The target is a GreA/GreB family elongation factor from Xanthomonadaceae. Its binding site combines a largely nonpolar patch of strands, the loops beside it, and a neighboring helical surface with several acidic side chains.

Target sequence: MDKNALRNALLALETQELQAAQQAYADYSAAAKPAADLQDDAESHSLNVQDAELAQGLEAPLQSAEDAMATLQAIDFGPKTDVAPGALLQVGGQHFVVAVATRPFQVDGVQVMGISTESPLYQSAQGKRVGETAAFGGKHHRIDHIE

The starting design is a 69-residue minibinder: QEFSLREIQIEERAREFIRIYRRSKKFKSLERAIRYAKLYLRFFGLGDDNDPSVDAIIKRVLREYAREQ

In silico complex, binder last:
Amino acid sequence: MDKNALRNALLALETQELQAAQQAYADYSAAAKPAADLQDDAESHSLNVQDAELAQGLEAPLQSAEDAMATLQAIDFGPKTDVAPGALLQVGGQHFVVAVATRPFQVDGVQVMGISTESPLYQSAQGKRVGETAAFGGKHHRIDHIE
Amino acid sequence: QEFSLREIQIEERAREFIRIYRRSKKFKSLERAIRYAKLYLRFFGLGDDNDPSVDAIIKRVLREYAREQ
Repeated sequence: MDKNALRNALLALETQELQAAQQAYADYSAAAKPAADLQDDAESHSLNVQDAELAQGLEAPLQSAEDAMATLQAIDFGPKTDVAPGALLQVGGQHFVVAVATRPFQVDGVQVMGISTESPLYQSAQGKRVGETAAFGGKHHRIDHIE
Repeated sequence: QEFSLREIQIEERAREFIRIYRRSKKFKSLERAIRYAKLYLRFFGLGDDNDPSVDAIIKRVLREYAREQ
């Protein structure tokens, strides 16, 4: 697999998540303010409290996306023989890249999913080589490929 | 397929949320933390189904961090 294409795909995904988080926060804040100004009954005030809590809950995706961008920029995606940040590994017929958490995505016709160094899967696999096993879901899975 | 990719995503995002929320020191109650965790997961498309495992994963991760306070 082209590790530059992999890195670029990860950066594109995280940029999209950052933009989505920024937009959701902006859209929510704009919608909540006019509603607070128009009504003063108890039901209207209850809805505005829920809207404020939702805006507060949207701060976490913003922080996550910023953290992920910083993490991706710090990772060396050069070839690996051990499970480490920047490694692409195949376990249980699925490809994972050790970087940041992502949804599944395609690179060079291969489905890949990002996992963080805090994931239980990474914690069980870190530092291991092809032929060794990683524990997940109560099962042991052979590491079939690392690059 | 030997992995549930959706369950791995939910686990990752729940742990992400707890780390972020713990840094902010805004844990006011377990019920409130669960509500915010569900909003976080919903942002990533993980909170819209009737999967009882989402609730179970969130509660487990939250209790792990609460025990270590």

All structures and binding outcomes here are computed predictions, not measurements. Each variant is made from, and compared with, the best design so far, called the reference.

True or false: relative to the starting design, F3→R with L5→M would favor binding. False; predicted binding is far weaker. Binder F3, in the opening loop, lies against target V91, G92, F96, F136 and H141, while binder L5, in helix 1, meets target Q94, F96, P104 and M113. The variant has no reliable pose to examine. A charge may be unwelcome on this nonpolar patch, but neither change can be blamed alone, and both are dropped.

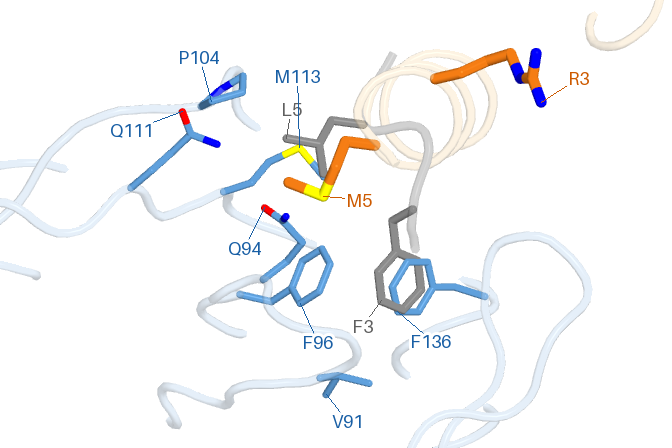
Binder changes F3→R and L5→M, with old side chains in gray, new ones in orange, and target residues including F96, M113 and F136 in blue. In every panel, a dashed line is a polar contact in that particular model; the discussion ignores those that don't recur across predictions.

If R13→S and R23→L were the only differences from the reference, would binding remain the same? No, it is predicted to fall sharply. Binder R13, in helix 1, forms a salt bridge with target E17 and a hydrogen bond to the backbone of target A101. Binder R23, in a loop, pairs with target D67. The variant cannot be placed with confidence, perhaps because both charges facing acidic residues disappear at once.

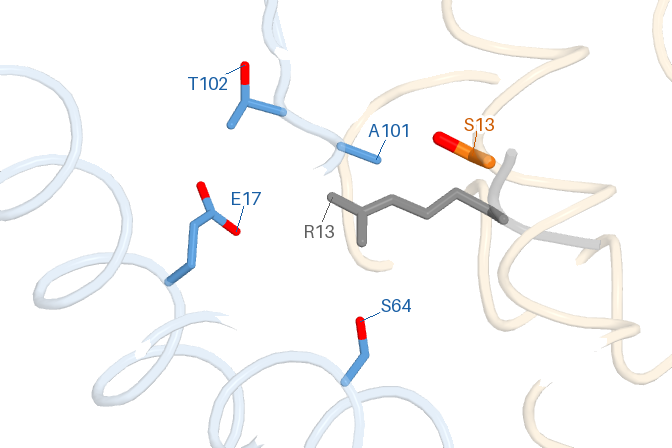
R13→S beside target E17, S64, A101 and T102.

Is the L5→V variant worse at binding than the reference? Yes, it is predicted to be worse. Valine keeps target Q94 and P104 but loses leucine's contacts with target F96 and M113. The shorter side chain probably cannot reach across the hydrophobic strand surface, and contacts gained elsewhere do not compensate.

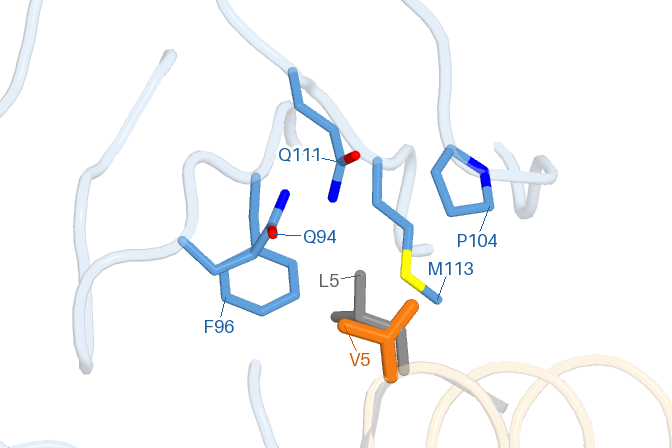
L5→V beside target Q94, F96, P104 and M113.

Should L5→Y be considered a gain-of-binding variant? No, it loses predicted binding. Tyrosine retains all of leucine's partners, reaches target Q111, and hydrogen-bonds to target Q94 and the backbones of H95 and Q111. These contacts do not explain the loss, though the large, rigid ring may fit less comfortably. Leucine stays.

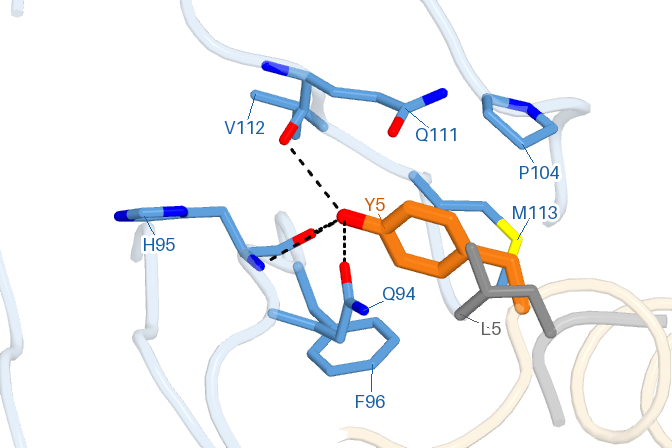
L5→Y beside target Q94, H95, F96, Q111 and M113.

Is it correct to say that the F3→N variant outperforms the reference? No; its predicted binding is on par. Asparagine makes no lasting contact where phenylalanine lay against target V91, F96 and F136, and binder L5 loses target P104. The phenylalanine apparently contributes less than its contacts suggest. A tie leaves the reference unchanged.

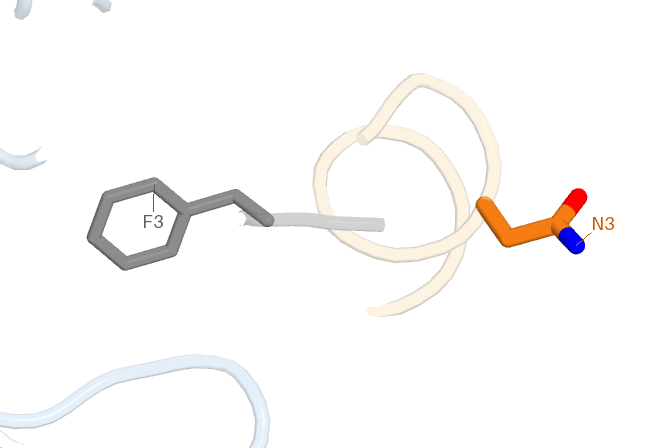
F3→N, with the old binder laid onto the new pose and no target residue near enough to draw.

How does I8→V with E12→L affect the binder? The variant is expected to underperform the reference. In helix 1, valine at position 8 keeps target M113 and F136 but loses F96. Leucine at position 12 still meets target A101, I115 and S119, yet cannot make glutamate's hydrogen bonds to the side chain and backbone of target S116. Either loss could account for the decline.

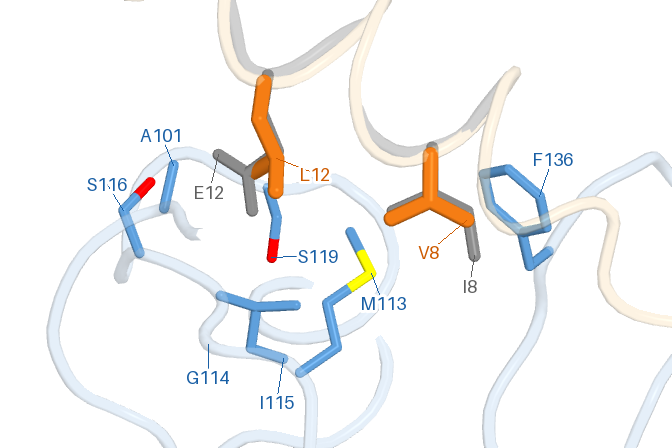
I8→V and E12→L beside target A101, M113, S116 and F136.

True or false: Q9→M would favor binding. False; predicted binding is about the same. Binder Q9, in helix 1, rests against target R103 and M113. Methionine keeps both and adds target P104, but the extra nonpolar contact seems to bring little, and glutamine stays.

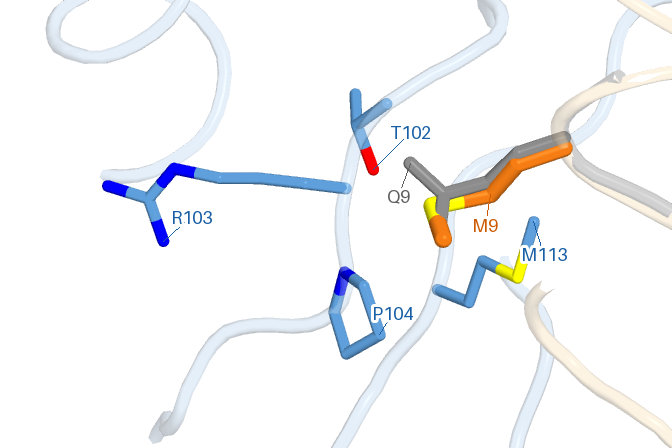
Q9→M beside target T102, R103, P104 and M113.

If E11→F and R13→E were the only differences, would binding remain the same? No, a large decrease is predicted. In helix 1 of the reference, E11 touches target P120, and R13 engages target E17 and A101. No dependable pose emerges for the variant. Reversing the charge at position 13 could repel target E17, which would fit the earlier setback involving R13→S, but each time a second change clouds the cause.

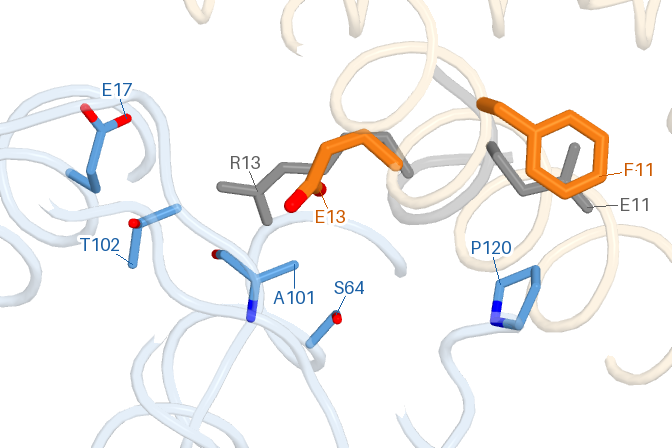
E11→F and R13→E beside target E17, A101 and P120.

Is the variant with F43→L and F44→Y worse than the reference? Yes, its computed binding is worse. In helix 2, binder F43 covers target A20, A21 and P61, whereas leucine meets target A24 and P61. Binder F44 leans on target E17, which tyrosine only grazes. Binder Y36 and Y40 also lose packing against target G57 and S64, respectively, suggesting that the pair of changes loosens the seating of this helix.

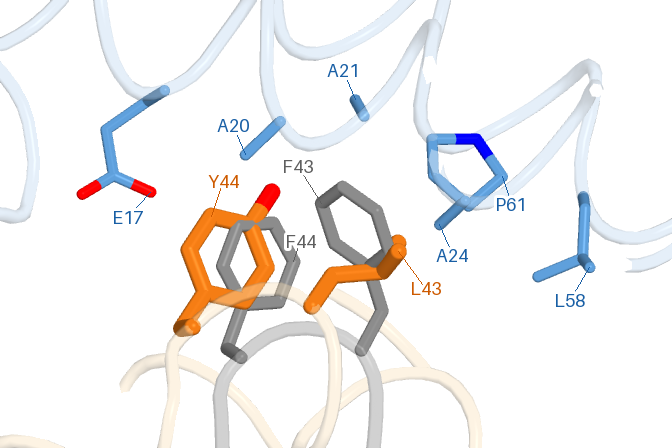
F43→L and F44→Y beside target E17, A20, A21, A24 and P61.

Should F3→W with Y21→N be considered a gain-of-binding variant? Yes, it gains predicted binding. Tryptophan keeps most of phenylalanine's partners, adds target Q94, L121 and A135, and hydrogen-bonds to the backbone of target V91. In helix 1, binder Y21 has no stable contact, and its replacement only brushes target A60. Binder E11 and E12 gain contacts too.

The larger indole ring, which offers both nonpolar surface and a hydrogen-bond donor, is a plausible explanation, although the two changes are not tested separately. Both are carried forward in the new reference.

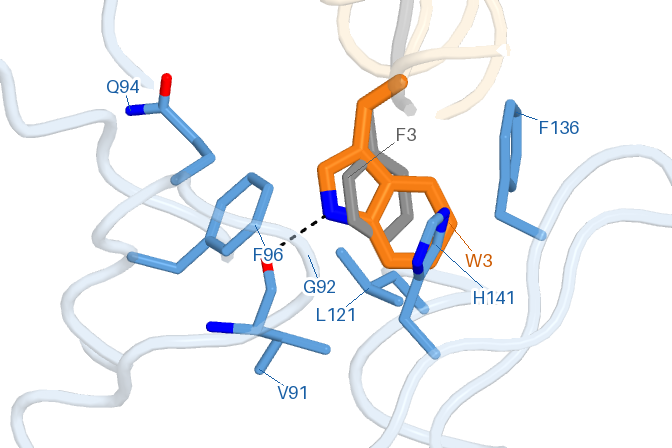
F3→W beside target V91, Q94, F96, L121, F136 and H141.

Is it correct to say that L5→M with N21→Q outperforms this reference? No; it is predicted to underperform. Methionine trades target F96 for P104, and glutamine gives up the faint touch on target A60. Binder W3 also loses target V91 and Q94, while binder R13 gains a salt bridge with target E17. Position 5 may help seat the nearby tryptophan, though its effect is not isolated here. Neither change is kept.

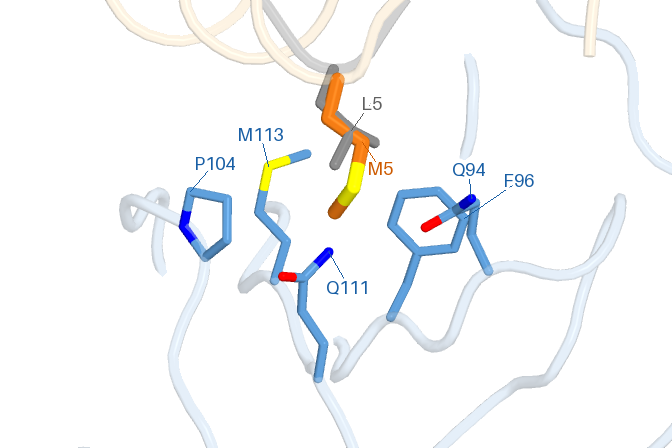
L5→M beside target Q94, F96, P104 and M113.

How does Q9→L compare with the reference? It is expected to match it. Binder Q9 now touches only target M113, and leucine adds target T102 and R103. As with methionine, more packing at this position brings no evident benefit, so the reference stands.

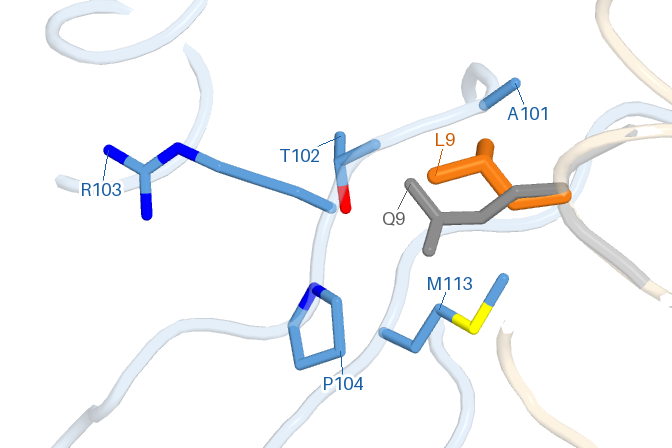
Q9→L beside target T102, R103 and M113.

True or false: Y36→H would favor binding. False; modelled binding is essentially unaffected. Binder Y36, in helix 2, lies along target E53, Q56 and G57 and hydrogen-bonds to Q56. Histidine holds none of these steadily, and the salt bridge from binder R35 to target E53 also goes. This part of the interface appears to bear little load, and the change is not adopted.

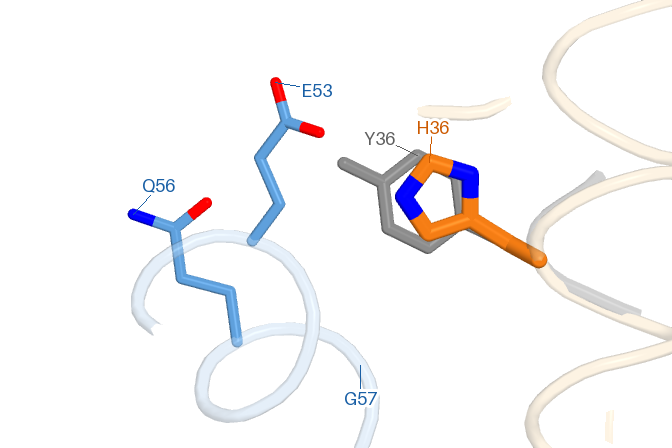
Y36→H beside target E53, Q56 and G57.

If F44→M were the only difference, would binding remain the same? No, it is predicted to drop steeply. Binder F44 only skims target E17 and S64 in this reference, and methionine settles against target P61, so the local contacts do not explain so large a loss. Elsewhere, salt bridges from binder K26 and R35 to target E59 and E53 vanish, as does the packing of binder E12 against target S116. The aromatic ring may help hold the binder's helices in position, and it is retained.

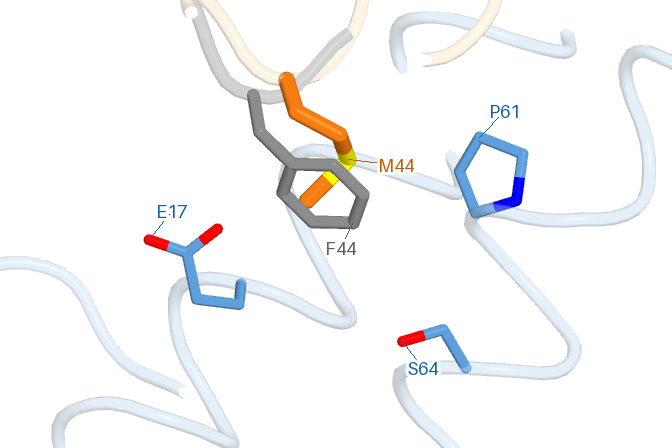
F44→M beside target E17, P61 and S64.

Is the E12→D variant worse at binding than the reference? No, it is predicted to be better. Aspartate preserves the packing against target A101, S116 and S119 and the hydrogen bonds to S116, losing the one to S119. Meanwhile, binder W3 exchanges its hydrogen bond to target V91 for bonds to the backbones of target F136 and K139, and meets target A134 in place of Q94. The shorter acid may grip the serine loop with less flexibility while letting the tryptophan settle differently. D12 joins the reference.

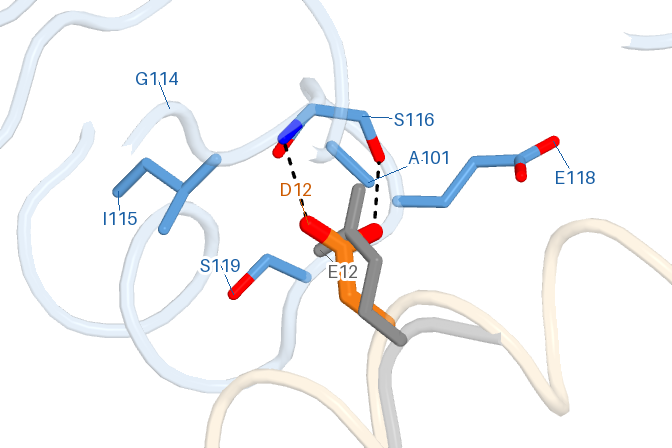
E12→D beside target A101, I115, S116 and S119.

Should A14→L with K26→I be considered a gain-of-binding variant? Yes, computed binding improves. Binder position 14, in helix 1, has no persistent target contact as either alanine or leucine. Binder K26, in a loop, just reaches target E59, and isoleucine has no regular partner on the target. The contacts leave this gain unexplained, though the larger nonpolar surface might steady the binder's own fold. Both changes are kept.

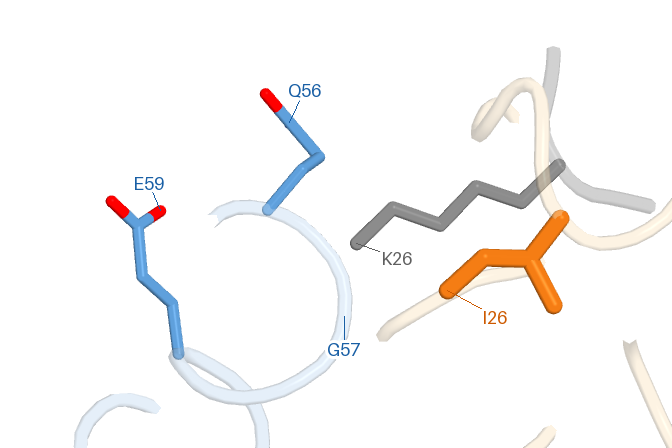
K26→I beside target Q56, G57 and E59.

The best design overall carries F3→W, E12→D, A14→L, Y21→N and K26→I. Its interface is modelled with confidence, and it is predicted to bind far better than the starting design.

Final sequence: QEWSLREIQIEDRLREFIRINRRSKIFKSLERAIRYAKLYLRFFGLGDDNDPSVDAIIKRVLREYAREQ

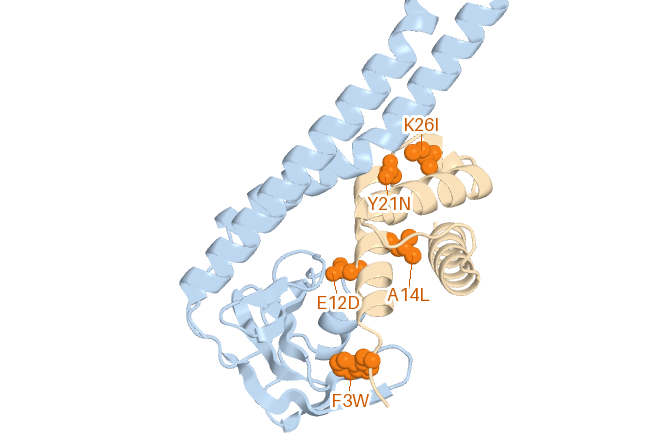
The final complex, with the target in pale blue, the binder in pale orange, and side chains that differ from the start as orange spheres.

Against this target, the predictions favor a binder that covers the nonpolar patch around target F96, M113 and F136 with well-fitted hydrophobic side chains. In the best design these are binder W3, L5 and I8, with leucine preferred at position 5 over both valine and tyrosine. At binder position 12, they favor an acid that hydrogen-bonds to target S116, with aspartate ahead of glutamate. On the helical surface around target P61, they favor keeping binder F43 and F44, with the clearest evidence for F44. Binder E16 and Y40 also hydrogen-bond to target S64, and binder R19 pairs with target D67 and E118, although these positions are untested.

Binder positions 9 and 36 tolerate the replacements tried, and nonpolar residues at 14 and 26 help as a pair without steady target contact. The predictions argue against methionine at binder position 44. Less certainly, because the evidence comes from paired changes, they also argue against placing arginine at position 3, removing the hydrogen bonds at position 12, or giving up the arginine at position 13.